# Side-chain swaps in a minibinder against a DUF4939 domain

The starting design was a 71-residue helical minibinder, and its target was a DUF4939 domain-containing protein from Laurasiatheria. All structures and outcomes here came from computation, and none was confirmed by experiment.

Target sequence: MRGQVEGYIVKTLVRIERSRPIPFPETFDGDTDRLPEFIVQTGAYMLVDETLFSSDALKVTFLITRLTGPALQWVIPYIRKGSPLLNDYRGFLAEMKRVFGWVEDEDF

Starting binder: SPFDFVKKFLDENYDIYGDAALDRYDQIYDLRKSYVDIAKKNGKSQKEVDNVRKIFDIEVLMFAKSLMESQ

Computed backbone of the complex, before any changes:
């Protein structure tokens, strides 16, 4: 288990996360019940590293790295087509809420 | 590079993690390629392209770490 390659991976991660950071956000697979938690976790993580997450495009990139399963499959057409949402963090979140069943607005 | 080391880790531990882990690695790898291409197509600075790569380096390393912790 403590092979040369495993040692590199662990040491490199320690170097990247050199202080006790906010926990790395969990992945999202499209489970509607987990979408609010996903948005909060990813938002909090990005807030503490503004140098890395310096544009909406970088924020959306990070969100997409957290997607798996059906959620990842859903976003692939947007990436392939170069959707403007890839540069629009608030718009991308709104689209996720619509697709995965979060109630975005009250009808009144 | 982080991707080269994670690939080697998955190959050396194929009997533990199998094709499912390699499939996820390939997804992360292909996604990085797409995002670097998109950033360049949209005229993003080299610093922004470097930040895209950094995001994916973190992702692939965290993926490998999660596998190590799950056994």
């Amino acid at each position: 288990m403590r092979g040369q390659v495993e040692g590199y991976i662990v040491k490199t991660l320690v170097r990247i996360e050199r202080s006790r950071p906010i926990p790395f956000p969990e992945t999202f697979d499209g489970d509607t019940d987990r979408l609010p938690e996903f948005i909060v976790q990813t938002g909090a993580y990005m807030l503490v590293d503004e140098t890395l997450f310096s544009s909406d495009a970088l924020k959306v990139t990070f969100l997409i790295t957290r997607l798996t399963g059906p959620a990842l499959q859903w976003v692939i057409p947007y990436i392939r087509k170069g959707s403007p949402l890839l540069n629009d963090y608030r718009g991308f979140l709104a689209e996720m809420k619509r697709v995965f069943g979060w109630v975005e607005d009250e009808d009144f | 590079s982080p991707f080269d080391f994670v690939k080697k880790f998955l190959d050396e531990n194929y009997d533990i993690y199998g094709d499912a882990a390699l499939d996820r690695y390939d997804q992360i790898y292909d996604l990085r390629k797409s995002y670097v291409d998109i950033a360049k197509k949209n005229g993003k600075s080299q610093k922004e392209v470097d930040n895209v790569r950094k995001i994916f380096d973190i992702e692939v390393l965290m993926f490998a770490k999660s596998l190590m912790e799950s056994q």

Three binder helices met the target. Helix 1 laid Phe5, Val6, Lys8 and Phe9 against the target's N-terminal helix, around Val5 and Ile9. Helix 2 placed Tyr35 among target Thr61, Ile64 and Ile79. Helix 3 ran along the interface, from Ile55 beside target Leu52 and Phe53, through Leu61 and Met62 at target Leu13, to Met68 at target Ile9. Its Glu59 formed a salt bridge with target Arg66.

Each mutant was made from the baseline, the best design at that point, and compared with it.

## M62F

M62F: probably a better binder, by prediction. Met62, on helix 3 of the binder, had rested against target Leu13 and Phe24. Phe62 kept both partners and also reached target Glu17, while binder Leu31 lost contact with target Ile64. A broad, rigid ring plausibly covered this largely nonpolar patch better than a flexible methionine. The mutant became the baseline.

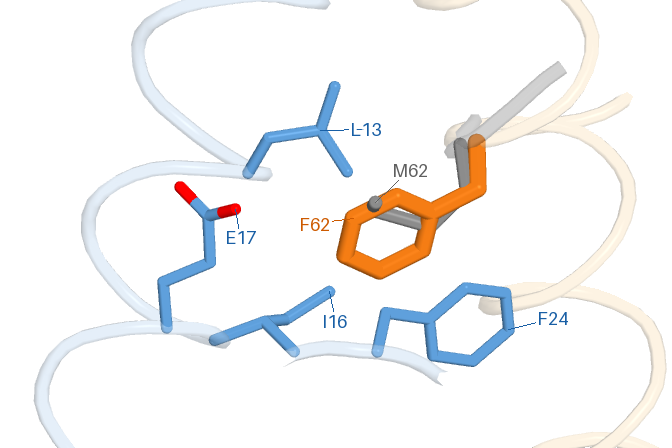
M62F beside target Leu13, Ile16, Glu17 and Phe24, with the old side chain in gray, the new one in orange and target residues in blue. Each close-up shows one of several predicted models, with close polar atoms joined by dashes; the text goes by what most predictions agree on, which may be fewer bonds.

## F5K

In silico, F5K left affinity for the target about where it was. Lys5, on helix 1, lay against target Val5 and Tyr8 as the phenylalanine had. Nearby, binder Phe9 gained target Val5, Lys8 lost it, and binder Glu12 let go of target Arg2. The hydrocarbon stem of lysine may have supplied enough packing to replace the ring. The baseline kept Phe5.

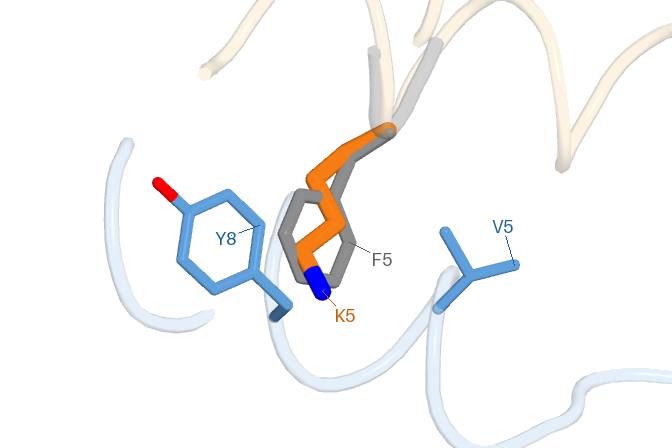
F5K with target Val5 and Tyr8.

## I58T

With I58T, the binder was predicted to hold the target far less avidly. Position 58 on helix 3 touched target Phe24 both before and after, and the only loss was between binder Glu12 and target Arg2, so the contacts did little to explain the drop. Threonine is smaller than isoleucine and carries a hydroxyl, which may have been costly to shield from water beside an aromatic ring. Ile58 stayed.

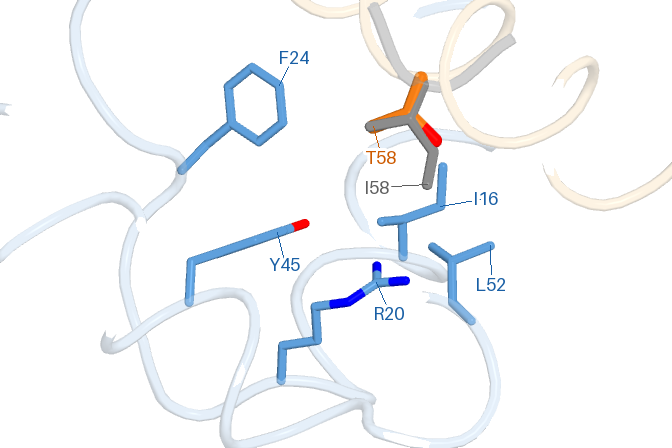
I58T with target Ile16, Arg20, Phe24, Tyr45 and Leu52.

## I55W

Against the target, the I55W form performed far worse than the baseline in the prediction. Ile55, on helix 3, had nestled among target Leu52, Phe53, Leu58 and Phe62. With tryptophan there, no reliable binding arrangement emerged, leaving no new contacts to inspect. A likely reading was that the hydrophobic pocket suited a compact branched side chain and had no room for an indole. The swap was dropped.

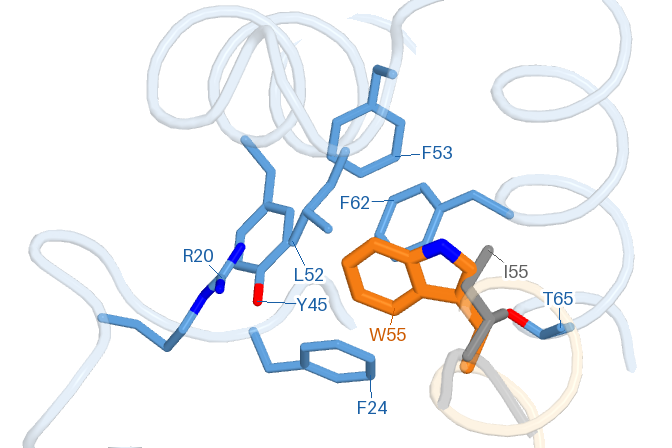
I55W with target Arg20, Phe24, Tyr45, Leu52, Phe53, Phe62 and Thr65.

## M68E

Carrying M68E, the binder saw its computed affinity fall sharply. Met68, near the end of helix 3, had covered target Glu6 and Ile9. Glu68 instead touched target Arg2 and Val5 and hydrogen-bonded to the backbone of Glu6, but sat close to that residue's negative charge. Binder Asp15 also lost a salt bridge with target Arg2. Charge repulsion and the lost packing against Ile9 probably outweighed the new bond. Met68 was retained.

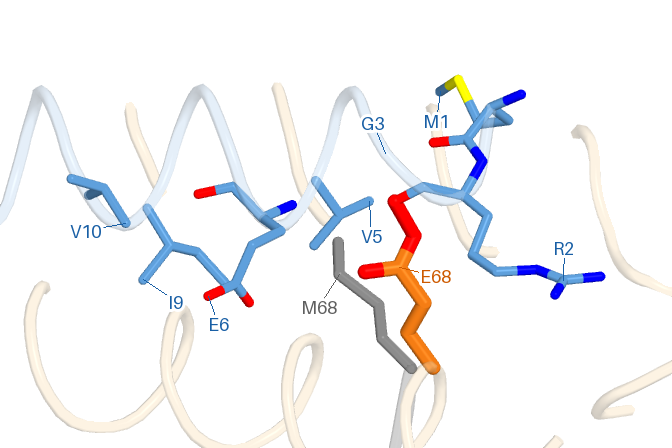
M68E with target Met1, Arg2, Gly3, Val5, Glu6, Ile9 and Val10.

## N51E/F62Q

In terms of predicted binding, N51E/F62Q was a long step backward from the baseline. On helix 3, Asn51 had hydrogen-bonded to the backbone of target Thr51 and Leu52 and leaned on Leu52 and Leu58. Glu51, which lacks an amide hydrogen to donate, kept only Leu58. Binder Glu48 also lost its hold on target Ser55 and Leu58.

Gln62 remained against target Leu13 and Phe24 and hydrogen-bonded to Glu17, but put a polar group where the ring had been. Binder Leu31 and Ile58 picked up target Ile64 and Ile16, respectively. Either swap could have caused the decline, and neither was kept.

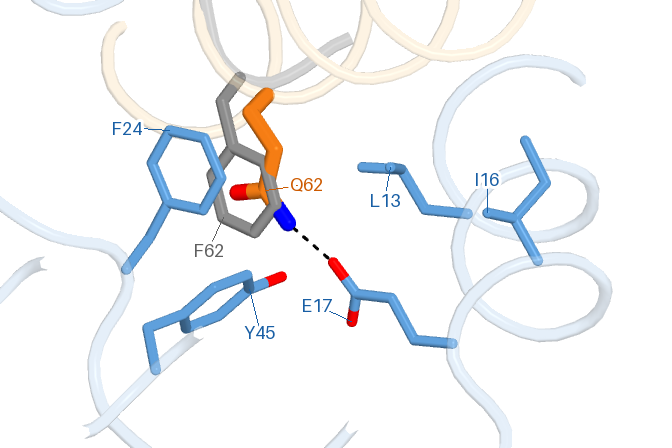
F62Q with target Leu13, Ile16, Glu17, Phe24 and Tyr45.

## F9Y/A64Y

F9Y/A64Y: probably a much worse binder, as modelled. Binder Phe9 on helix 1 and Ala64 on helix 3 had both touched target Ile9. Tyr64 still did, but Tyr9 only grazed target Arg2 and Glu6. The rest of helix 1 rearranged its contacts: Val6 and Lys8 lost their partners, Phe5 traded target Tyr8 for Glu6 and Ile9, and Glu12 gained a salt bridge with target Arg2. The enlarged side chains may have crowded this corner, though their separate effects were unknown. The baseline stood.

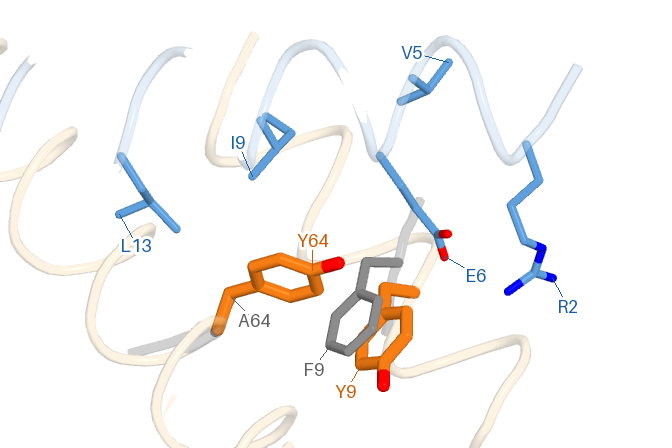
A64Y and F9Y with target Arg2, Val5, Glu6, Ile9 and Leu13.

## N13Q/F62L

In silico, N13Q/F62L lowered affinity for the target steeply. Binder Asn13 on helix 1 had only brushed target Arg2 and Glu6, whereas binder Phe62 had spanned target Leu13, Glu17 and Phe24. The mutant could not be placed on the target with confidence. Leucine might have covered that patch too poorly, but the longer glutamine could not be excluded as a cause. Both swaps were discarded.

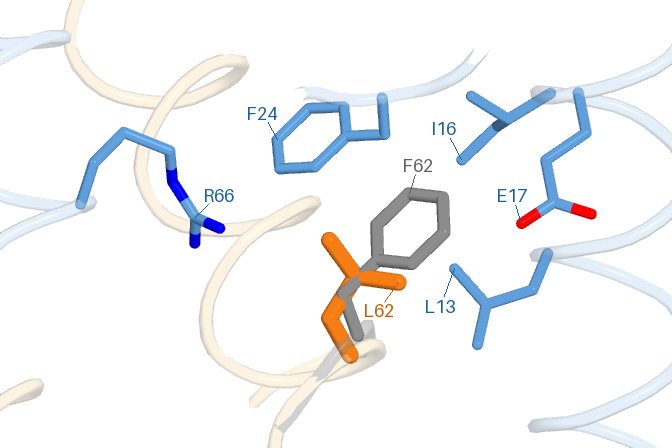
F62L with target Leu13, Ile16, Glu17, Phe24 and Arg66.

## K8E/N42Q

With K8E/N42Q, the binder was expected to bind the target more avidly. On helix 1, Glu8 touched target Val5 just as Lys8 had. On helix 2, Asn42 had lacked a steady partner, and the longer Gln42 just reached target Asn87. Beside it, binder Lys44 gained a hydrogen bond to Asn87, and binder Ile38 met target Ile79. The new contacts suggested a closer fit at the end of helix 2, although the charge reversal at position 8 might also have helped. Both swaps entered the baseline.

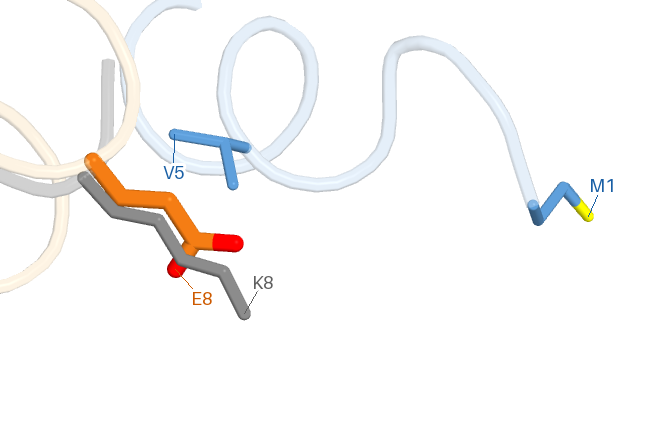
K8E with target Met1 and Val5.

## F9A/E12F

Against the target, the F9A/E12F form was computed to perform far worse than the baseline. Both swaps lay on helix 1. Phe9 had covered target Glu6 and Ile9, while Ala9 merely skimmed target Val5. Position 12 went from a faint touch on target Val5 to resting its new ring against target Arg2, and binder Ile38 lost target Ile79. A ring beside an arginine may have been poor compensation for uncovering Ile9, but the swaps were not tested apart. Neither was carried forward.

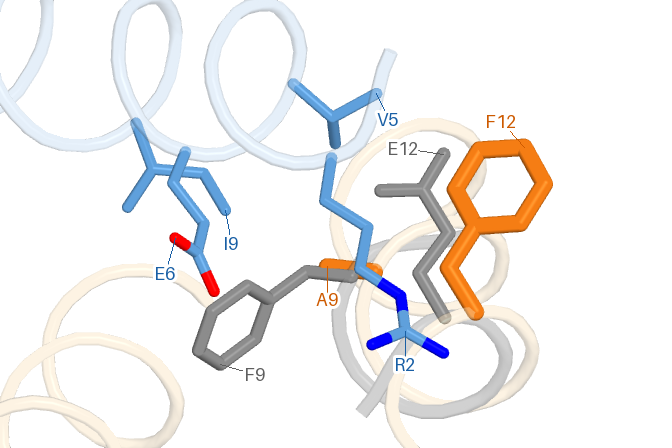
E12F and F9A with target Arg2, Val5, Glu6 and Ile9.

## F9L/F62Y

When the binder carried F9L/F62Y, its predicted affinity held roughly steady. Leu9 preserved the helix 1 contacts with target Glu6 and Ile9 and added Val5. Binder Phe62 had by now reached target Ile16 as well. Tyr62 gave that up but kept Leu13, Glu17 and Phe24, and hydrogen-bonded to Glu17. Retaining hydrophobic bulk at position 9 and a ring at position 62 seemed sufficient, though opposing effects could have cancelled. The baseline did not change.

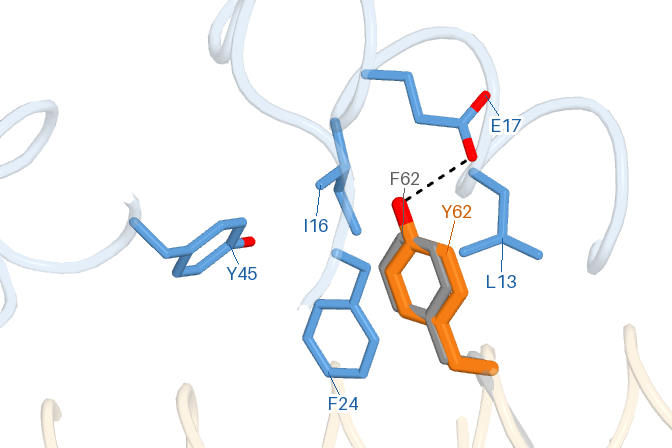
F62Y with target Leu13, Ile16, Glu17, Phe24 and Tyr45.

## L61K

For modelled binding, L61K was a large step backward. Leu61, on helix 3, had fitted against target Ile9, Thr12 and Leu13, and Lys61 no longer reached Ile9. Its neighbour Phe62 lost target Leu13 and Glu17, and binder Ile38 lost target Ile79. A charge on this mostly nonpolar helix face probably disturbed the surrounding packing too. Leu61 stayed.

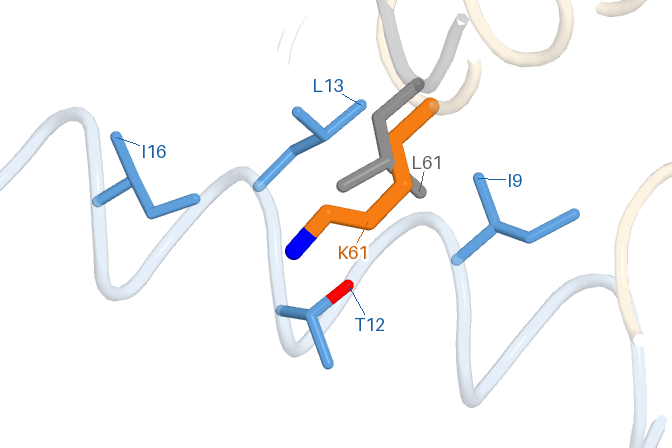
L61K with target Ile9, Thr12, Leu13 and Ile16.

## I58Y/L61Y

I58Y/L61Y: probably a worse binder, according to the prediction. On helix 3, Tyr58 extended beyond target Phe24 to Ile16, Arg20 and Leu52, with a hydrogen bond to Arg20, while Tyr61 kept the leucine's partners. Binder Arg24 gained a hydrogen bond to the backbone of target Leu67, and binder Met68 reached target Val10. However, binder Lys54 came close to the like charge of target Arg20, and binder Val6 lost target Ile9. That repulsion, or strain from fitting both rings, may have outweighed the added contacts. The pair was set aside.

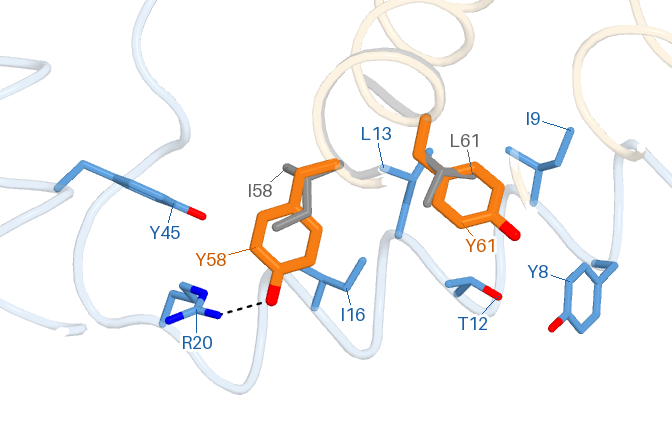
I58Y and L61Y with target Tyr8, Ile9, Thr12, Leu13, Ile16, Arg20 and Tyr45.

## Y35F

In silico, Y35F raised affinity for the target. The helix 2 ring stayed among target Thr61, Ile64 and Ile79. Binder Gln42 gained a hydrogen bond to target Asn87, while binder Ile38 lost target Ile79. The tyrosine had shown no hydrogen bond to the target, so removing its hydroxyl may have spared the cost of burying an unpaired polar group. This mutant became the baseline.

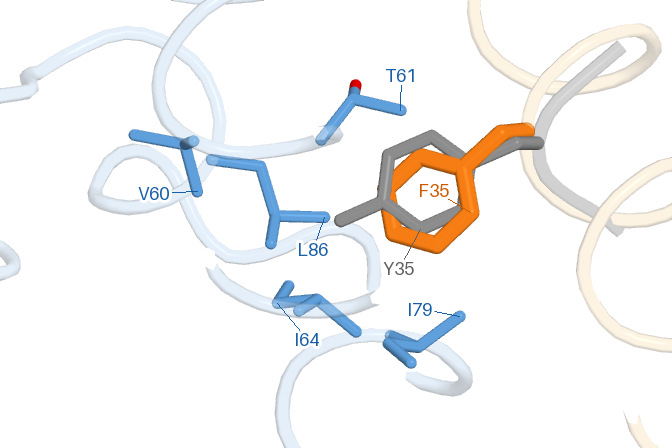
Y35F with target Val60, Thr61, Ile64, Ile79 and Leu86.

## E8A

With E8A, the binder was predicted to bind about as before. Ala8 on helix 1 still touched target Val5, with no contact changes elsewhere. The carboxylate therefore appeared dispensable, suggesting that the earlier K8E/N42Q gain had come from Gln42, from removing the lysine, or from both. Glu8 remained.

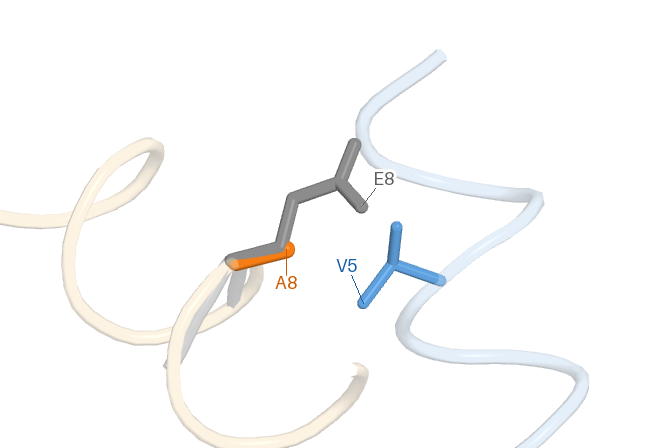
E8A with target Val5.

## I58M

Against the target, the I58M form performed on a par with the baseline in the computation. Met58 kept the helix 3 contact with target Phe24 and added Ile16 and Leu52, yet the extra reach brought no clear gain. Set beside the threonine result, this suggested that the site needed a sizeable nonpolar side chain more than a particular shape. Ile58 was kept.

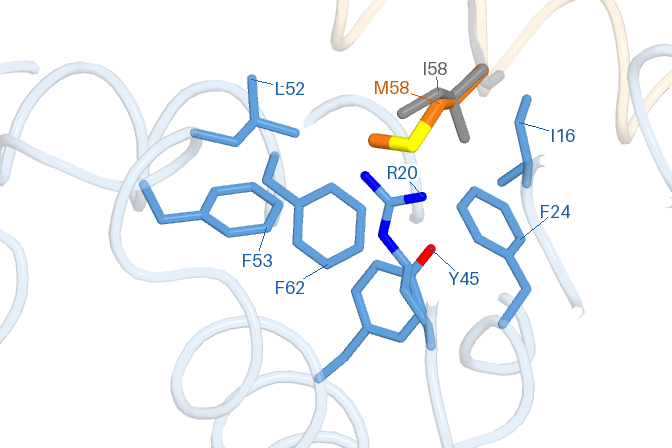
I58M with target Ile16, Arg20, Phe24, Tyr45, Leu52, Phe53 and Phe62.

## The final design

The best design carried K8E/Y35F/N42Q/M62F. It had a confidently modelled interface and was predicted to bind far better than the start.

Final binder: SPFDFVKEFLDENYDIYGDAALDRYDQIYDLRKSFVDIAKKQGKSQKEVDNVRKIFDIEVLFFAKSLMESQ

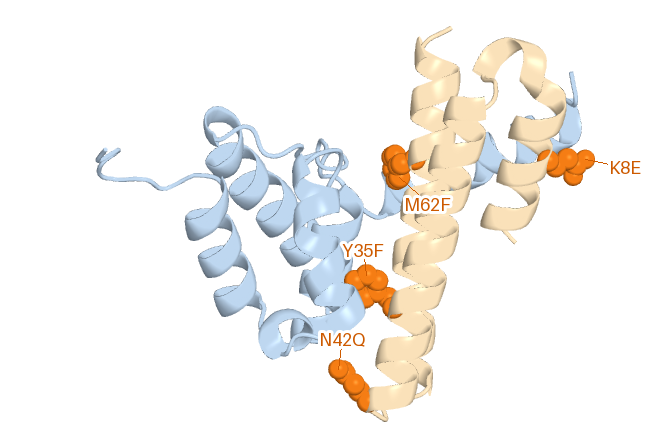
The whole final complex, with the target in pale blue, the binder in pale orange and the side chains that differ from the start as orange spheres.

## What this target wants

The predictions favored a nonpolar face along binder helix 3: compact Ile55 in the pocket by target Leu52 and Phe53, isoleucine or methionine at position 58 against target Phe24, and Leu61 and Met68 over target Ile9. They favored phenylalanine at binder position 62, across target Leu13 and Phe24, and at position 35, against target Ile64 and Ile79.

Evidence from paired swaps was less certain, but pointed to phenylalanine or leucine at binder position 9, Asn51 bonding to the target backbone, and Gln42 reaching target Asn87. Binder positions 5 and 8 were more permissive.

The predictions disfavored tryptophan at binder position 55, a small polar residue at 58, a positive charge at 61 and a negative one at 68, beside target Glu6. Extra contacts alone did not ensure a gain, and the best design kept its nonpolar surfaces matched to the target's, with hydrogen bonds and salt bridges around them.